# Nanobody substitutions against an MmcQ/YjbR family protein

The target is an MmcQ/YjbR family DNA-binding protein from Nonomuraea.

Target sequence: MGVSVEEFMAIVLRLPEVSQHESAGYVGFKVRGKGFGYLWEETETVGLKATVEEQLALVAERPEVFEVQFTAGRFGWVVVRLAGIEADELAEMVTEAWSLSAPKRLIESTL

Starting nanobody, numbered sequentially along the chain: QVQLVETGGGLVQAGGSLRLSCAASGSTSGLLLMGWFRQAPGKEREFVATIIWSSGTTYYADSVKGRFTISRDNGKNMVYLQMHSLKPEDTAIYYCAALVLDIGGDYSRSQYWGQGTQVTVSS

This is the structural model for those sequences.
């Protein structure tokens, strides 16, 4: 039950062409220069790009696990508490976040 | 371990329709993407369509856009390719493919492929 920071890192870094950058207090993740995720090790939370529709649904259904990070256009970023999520669900969310920033040609060549 | 089995291939007249199915079984908890690829004799395997497993978001090769639809069944681990307006150049072996992350293991990323199903479009 729950996902460790180490497990999250293993999940996110396995996606194609993911780069990370460290700043004070967080690690950011990009694909082809576009951000899709953040990690806050101290609180064991991640921020993931999603659609506004998905953001609202997740927060409404499980506010103890998900909260709004921010919105930008059609995107709604979700804070995820790693202790409250299963690894398979997190992998799905990370993959969706990556796909929202990845260029179409990269997604088409991933298989 | 994941196994993929395609069904639904066959012979069809140009302009006709077919629906391909792919069943995934085994250790599917880390399933990230599924897709369809095809290979005609003497050609490289080419991308047809992909679906993001969690969101259902779809991507298509330009050559099939508007004619083919990839979808998944909420009943689990099935992906479909509905093909319309088929052309002789769509003749190929169609392969189902999946990208899976080894959740509960070393998180290695693995590709799995089915054996393929033949689609033949006659003029």
């Amino acid at each position: 039950m729950g996902v460790s920071v180490e497990e999250f890192m293993a999940i996110v870094l396995r996606l194609p062409e993911v780069s990370q950058h460290e700043s004070a207090g967080y690690v950011g993740f990009k694909v082809r220069g576009k951000g899709f995720g953040y990690l806050w090790e101290e609180t064991e939370t991640v921020g993931l790009k999603a659609t506004v529709e998905e953001q609202l649904a997740l927060v409404a259904e499980r506010p103890e696990v998900f909260e709004v990070q921010f919105t930008a256009g059609r995107f709604g970023w979700v804070v995820v508490r790693l202790a409250g999520i299963e690894a398979d669900e997190l992998a799905e969310m990370v993959t969706e976040a990556w796909s929202l920033s990845a260029p179409k040609r990269l997604i088409e060549s991933t298989l | 371990q994941v196994q993929l089995v395609e069904t639904g291939g066959g012979l069809v007249q140009a302009g006709g329709s077919l629906r391909l199915s792919c069943a995934a079984s085994g250790s599917t908890s880390g399933l990230l993407l599924m897709g369809w690829f095809r290979q005609a004799p003497g050609k490289e395997r080419e991308f047809v369509a992909t679906i993001i497993w969690s969101s259902g978001t779809t991507y298509y090769a330009d050559s099939v856009k508007g004619r083919f639809t990839i979808s998944r069944d909420n009943g689990k681990n099935m992906v479909y390719l509905q093909m319309h307006s088929l052309k002789p150049e769509d003749t190929a072996i169609y392969y189902c493919a999946a990208l899976v992350l080894d959740i509960g293991g070393d998180y290695s990323r693995s590709q799995y492929w089915g054996q393929g199903t033949q689609v033949t479009v006659s003029s």

All structures and outcomes here are computed predictions; no binding has been measured.

## Y59H

Q: Is Y59H predicted to give the target a stronger partner than the starting design?

A: No, a weaker one. In CDR2, histidine keeps tyrosine's contact with target I107, and binder L33 gains one with target L111. The smaller, more polar ring may cover the greasy isoleucine less well.

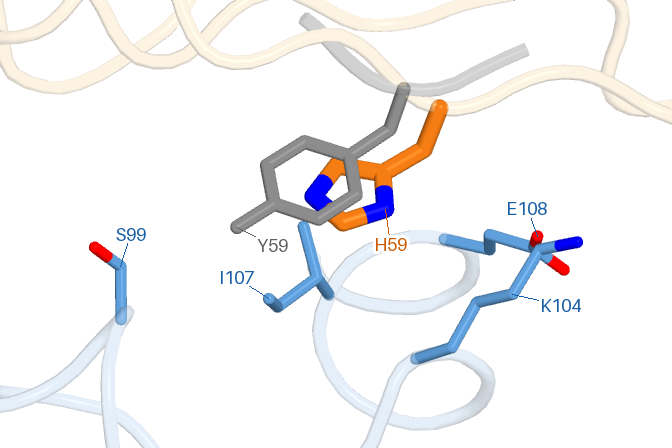
Y59H beside target K104, I107 and E108, with the old side chain gray, the new one orange and target residues blue. Here and below, any dashes link polar atoms that lie close in one sampled model; the text counts only contacts that most of the models share.

## Y59I

Q: How does Y59I alter the modelled interaction?

A: It diminishes it. Isoleucine touches target E108 as well as I107, while binder L33 gains target T110 and binder Q111 stops packing against target L111. A branched chain is apparently no substitute for tyrosine's broad ring.

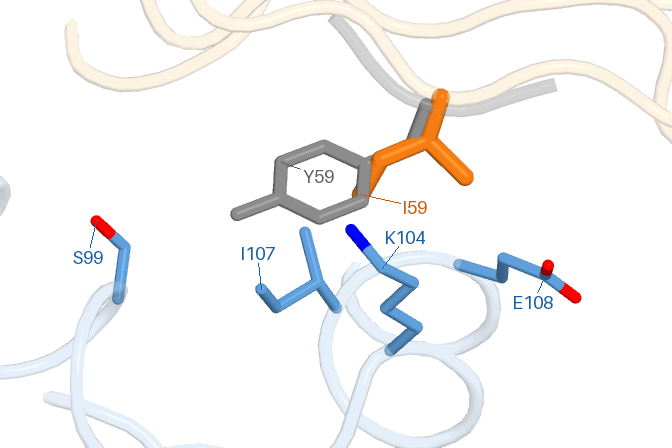
Y59I beside target I107 and E108.

## G35R

Q: Is predicted binding lower or higher after G35R?

A: Much lower. This CDR1 glycine only grazes target L111, and arginine leaves no reliable model of the complex. There may be no room for a side chain here.

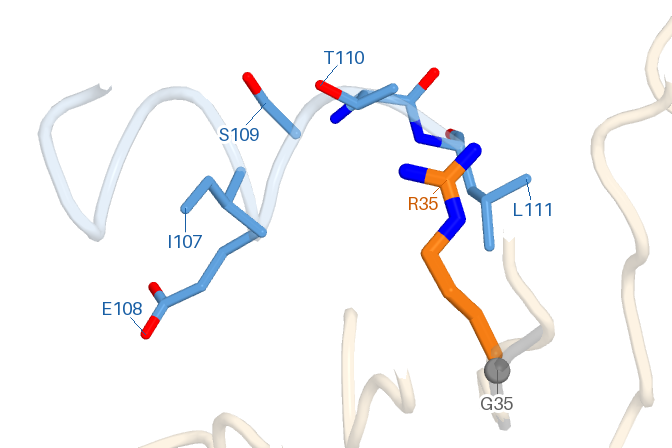
G35R overlaid on the earlier pose, near target T110 and L111.

## D106Y/S108R

Q: Is D106Y/S108R likely to harm binding?

A: Yes, it is predicted to be very harmful. In CDR3, D106 makes a backbone hydrogen bond to target R14, which S108 brushes. The variant cannot be placed confidently. Removing an acid and adding a base near R14 may cause repulsion, but neither substitution is tested alone.

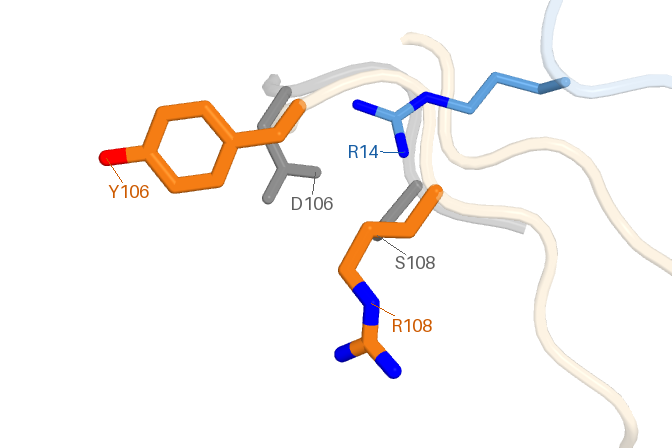
D106Y/S108R beside target R14.

## R109P

Q: Does R109P weaken or strengthen the predicted association?

A: It weakens it greatly, leaving no dependable pose. R109 in CDR3 lies against target R14 and P16 and hydrogen-bonds to the R14 backbone. Proline cannot donate that bond and may distort the loop.

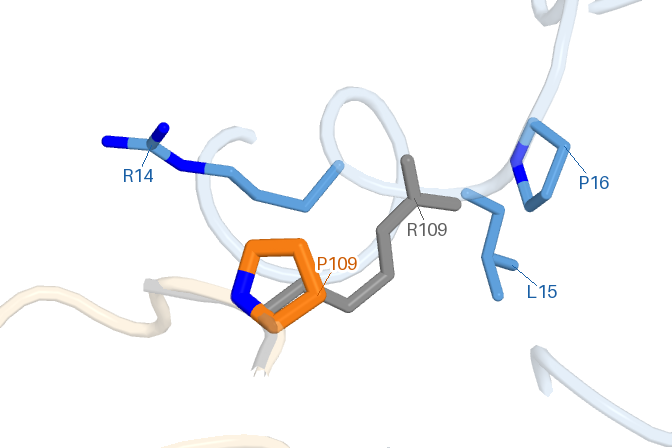
R109P beside target R14 and P16.

## G35V

Q: What would you expect from G35V against this target?

A: Expect far weaker binding. Glycine's light touch on target L111 gives way to an uncertain pose. Since even a modest hydrophobic side chain fares like arginine, space seems a likelier problem than charge.

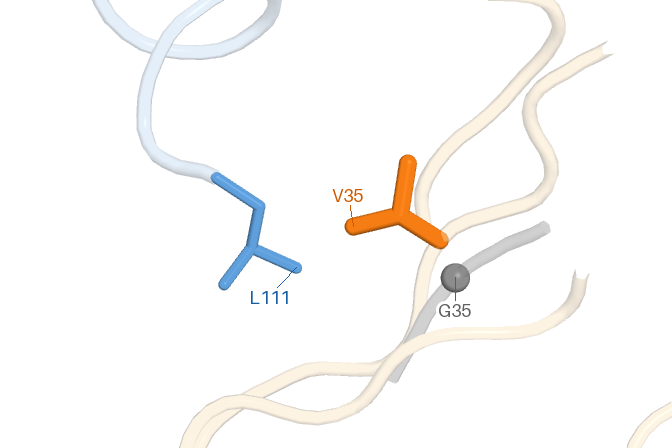
G35V beside target L111.

## R109F

Q: Would R109F give the target a stronger partner in the model?

A: No, a much weaker one, with no trustworthy pose. Phenylalanine offers bulk for packing against target R14 and P16, but lacks a side-chain donor for the R14 backbone, which may be what matters.

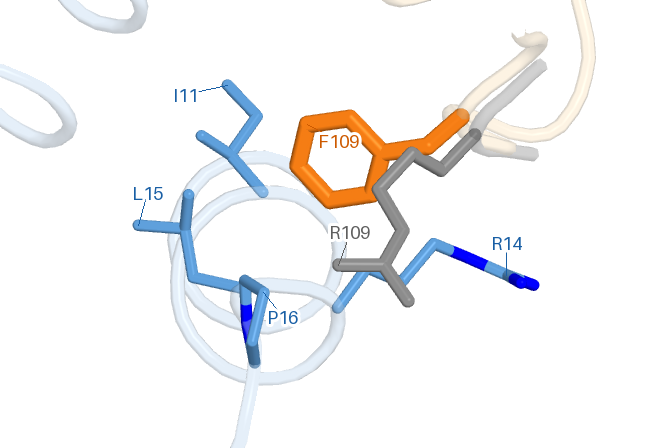
R109F beside target R14 and P16.

## S55N

Q: What does S55N do to the computed interaction?

A: It enhances it, and this variant becomes the current lead. Like serine, asparagine in CDR2 rests against target E96, and its longer polar side chain may suit that acid better. Elsewhere, binder L33, Y59 and I103 gain target L111, K104 and D88, respectively, while binder D62 loses its salt bridge to K104. The benefit may therefore be spread across the interface.

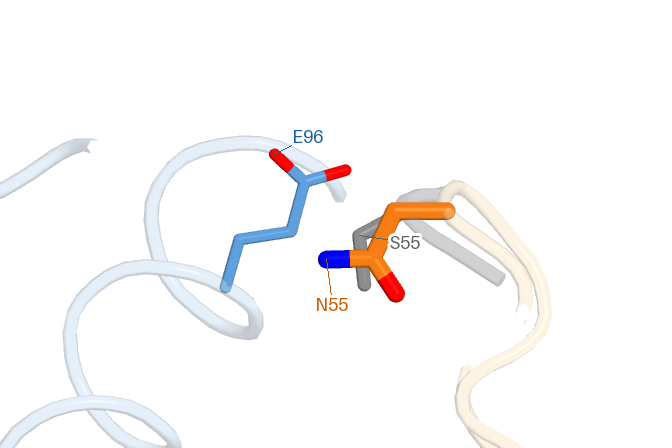
S55N beside target E96.

## T58A/A97V

Q: Is modelled binding lower or higher after T58A/A97V?

A: Higher, so both substitutions join S55N in the current lead. CDR2 position 58 has no steady target contact before or after. In CDR3, valine packs against target L111, which alanine only skims in the preceding lead. Binder F47 and T50 also reach L111, and binder Y59 reaches target E108. A snugger hydrophobic seat for L111 is plausible, though neither substitution is isolated.

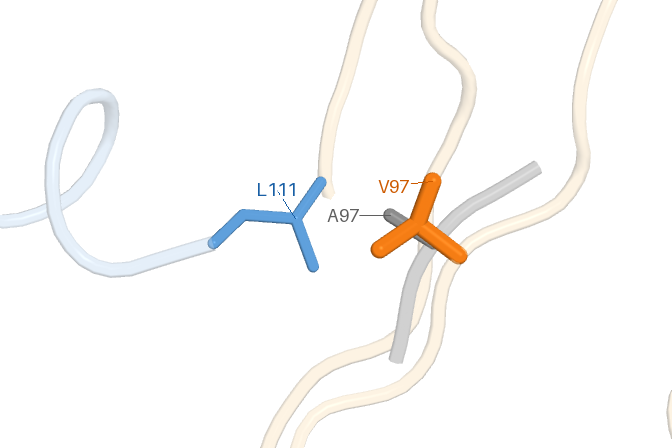
A97V beside target L111.

## Y59G/Q111S

Q: Is Y59G/Q111S predicted to be harmful to binding?

A: Yes, severely. Binder Y59 covers target K104, I107 and E108, whereas glycine scarcely reaches E108. In CDR3, serine loses the hydrogen bond from Q111 to the target's L111 backbone. Binder F47 and T50 also release L111, and binder R109 stops packing against target R14. Either shortened side chain could be responsible.

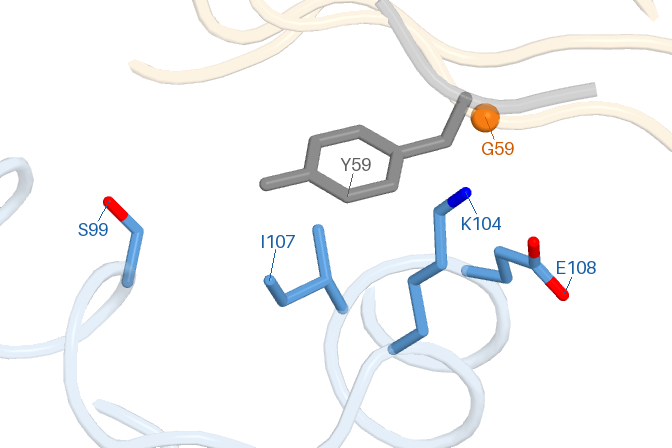
Y59G beside target K104, I107 and E108.

## L99Y

Q: Does L99Y weaken or strengthen the modelled association?

A: It weakens it. Tyrosine keeps this CDR3 leucine's contact with target T110 and adds a hydrogen bond to the target's R14 backbone. However, binder F47 and T50 lose target L111, and binder Y59 loses target E108. The larger ring may win its bond by disturbing the fit elsewhere.

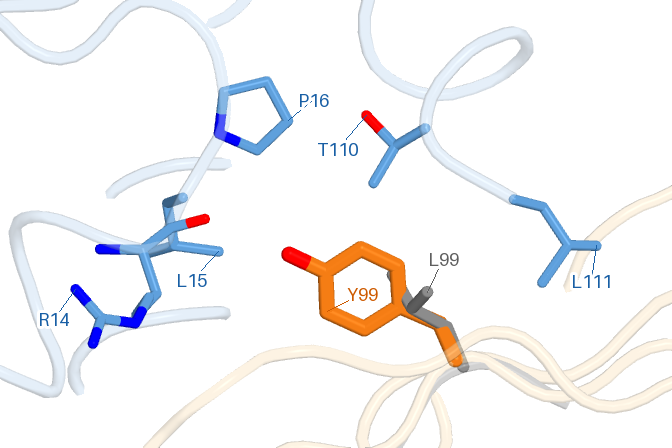
L99Y beside target R14, T110 and L111.

## R109P on S55N/T58A/A97V

Q: What would you expect from R109P in the current lead?

A: Again, expect far weaker binding. Arginine's grip on target R14 and P16 is replaced by an unreliable pose, so the substitutions carried forward do not appear to compensate.

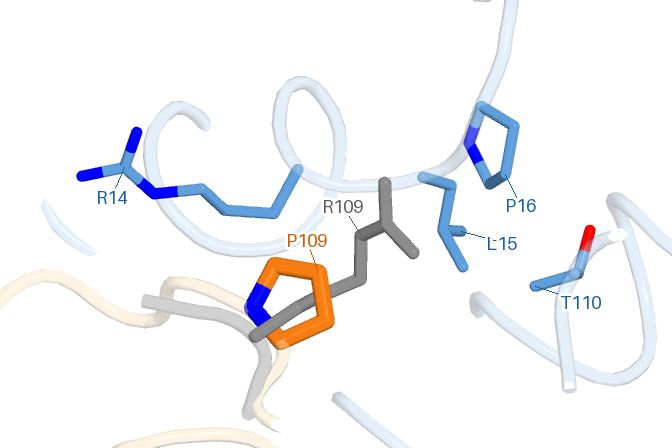
R109P overlaid on the earlier pose, near target R14 and P16.

## N55K/V97Y

Q: Is N55K/V97Y predicted to make a stronger partner than the current lead?

A: No, a far weaker one. Binder N55 touches target E96 and binder V97 touches target L111, but the variant has no convincing placement. Lysine could in principle pair with E96, while tyrosine may crowd L111; their effects cannot be separated.

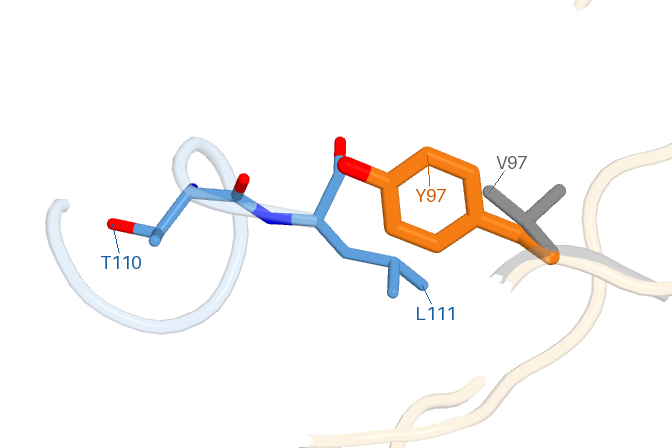
V97Y overlaid on the earlier pose, near target T110 and L111.

## R109K

Q: How does R109K alter the predicted interaction?

A: It leaves its strength essentially unaltered, and the current lead keeps arginine. Lysine preserves the packing and hydrogen bond with target R14, though it loses P16, and binder F47 and T50 lose target L111. Set beside proline and phenylalanine, this suggests that a long, positively charged donor matters more than touching P16.

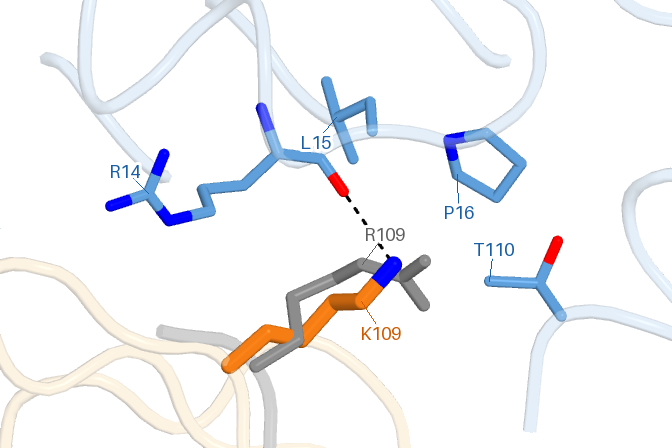
R109K beside target R14 and P16.

## I103N/D106P

Q: Is computed binding lower or higher after I103N/D106P?

A: Much lower, and the pose becomes uncertain. In CDR3, I103 packs against target A87, and the D106 backbone bonds to target R14. Asparagine sacrifices hydrophobic surface and proline restricts the backbone, so either could unsettle the loop.

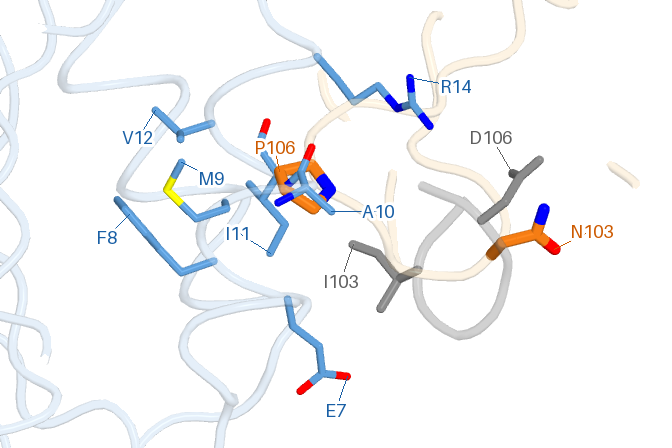
I103N/D106P overlaid on the earlier pose, near target I11 and R14.

## L33F

Q: Is L33F likely to harm binding?

A: No, it is predicted to help, and it joins the current lead. This CDR1 position trades leucine's contact with target L111 for phenylalanine's with T95 and T110, while binder F47 loses L111. The larger ring seems to bridge two helical stretches of the target, whose threonines offer methyl groups for packing.

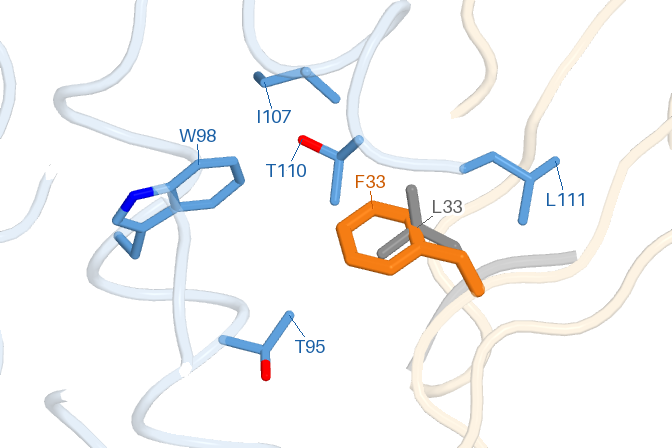
L33F beside target T95, T110 and L111.

## Y107R

Q: Does Y107R weaken or strengthen the predicted association?

A: It weakens it sharply, leaving no credible pose. Y107 in CDR3 lies across target E7, A10 and I11, hydrogen-bonds to E7 and bonds to R14 through its backbone. Arginine might pair with E7, but probably cannot replace the ring's packing, and brings positive charge near R14.

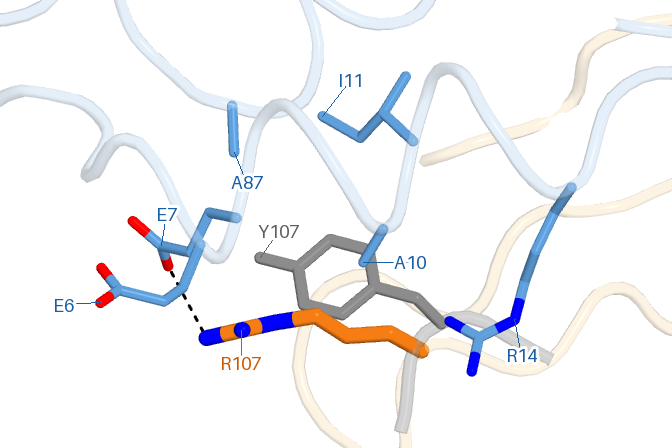
Y107R beside target E7, A10, I11 and R14.

## L101R/Y107R

Q: What would you expect from L101R/Y107R?

A: Expect much weaker binding. L101 in CDR3 packs against target I11 and R14, sharing that helix with binder Y107. With two arginines, no pose is secure. Y107R alone already does this, so the effect of L101R remains unknown.

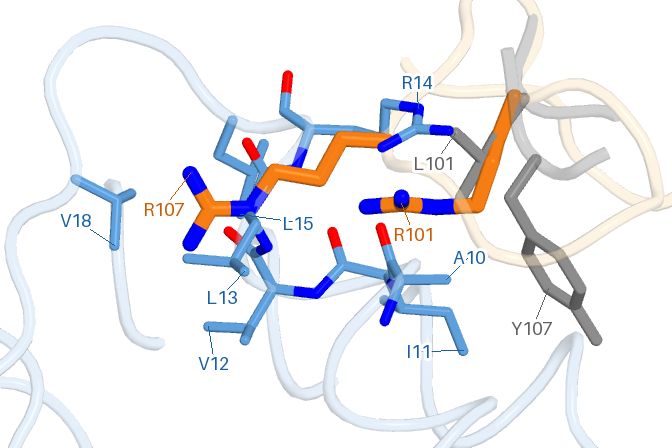
L101R/Y107R overlaid on the earlier pose, near target A10, I11 and R14.

## I52F/Y59F

Q: Would I52F/Y59F give the target a stronger partner in the model?

A: No, a much weaker one. In CDR2, I52 hardly reaches target S99, whereas F52 meets E92, T95, E96 and L111. Binder position 59 keeps target I107 but exchanges K104 for S99 and L111. The pose shifts: binder S54 and N55 gain hydrogen bonds to target E92 and E96, respectively, but S54 stops packing against E92 and binder F33 loses target T95 and T110. The new contacts seem to cost a better arrangement, though neither substitution can be blamed alone.

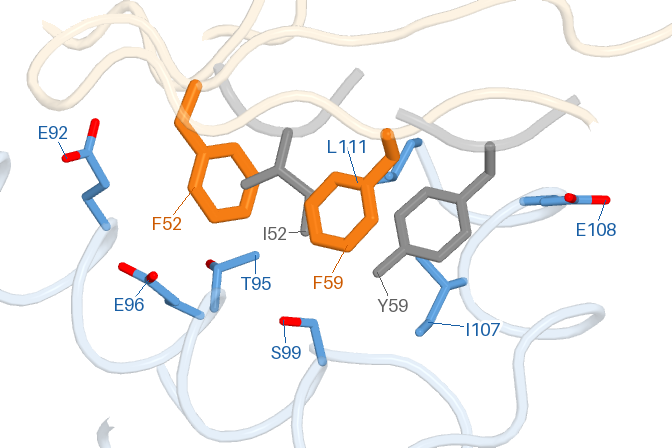
I52F/Y59F beside target E92, T95, E96, I107 and L111.

## The resulting design

The best design overall carries L33F/S55N/T58A/A97V. It is predicted to bind far better than the start, with a confidently modelled interface.

Its sequence: QVQLVETGGGLVQAGGSLRLSCAASGSTSGLLFMGWFRQAPGKEREFVATIIWSNGTAYYADSVKGRFTISRDNGKNMVYLQMHSLKPEDTAIYYCVALVLDIGGDYSRSQYWGQGTQVTVSS

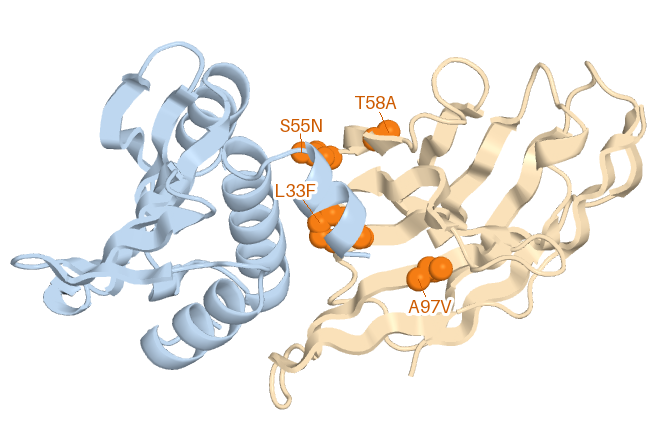
The final complex, with the target pale blue, the binder pale orange and side chains that differ from the start as orange spheres.

## What this target wants

Along target E7 to P16, the predictions favor a CDR3 with tyrosine at 107 and a long basic donor, arginine or lysine, at 109. Hydrophobic L101 and I103 and the D106 backbone also support the modelled interface, though they are never changed alone.

Around target T95, T110 and L111, they favor well-fitted hydrophobic side chains: phenylalanine at binder 33, leucine at 99 and probably valine at 97, with glycine kept at 35. Binder Q111 adds a hydrogen bond to the target's backbone. In CDR2, they favor polar asparagine at 55 beside target E96, and tyrosine at 59 over target K104 and I107.

They disfavor larger residues at binder 35, smaller ones at 59, tyrosine at 99, arginine at 107, and proline or phenylalanine at 109. Added contacts seem to help only when the surrounding fit survives.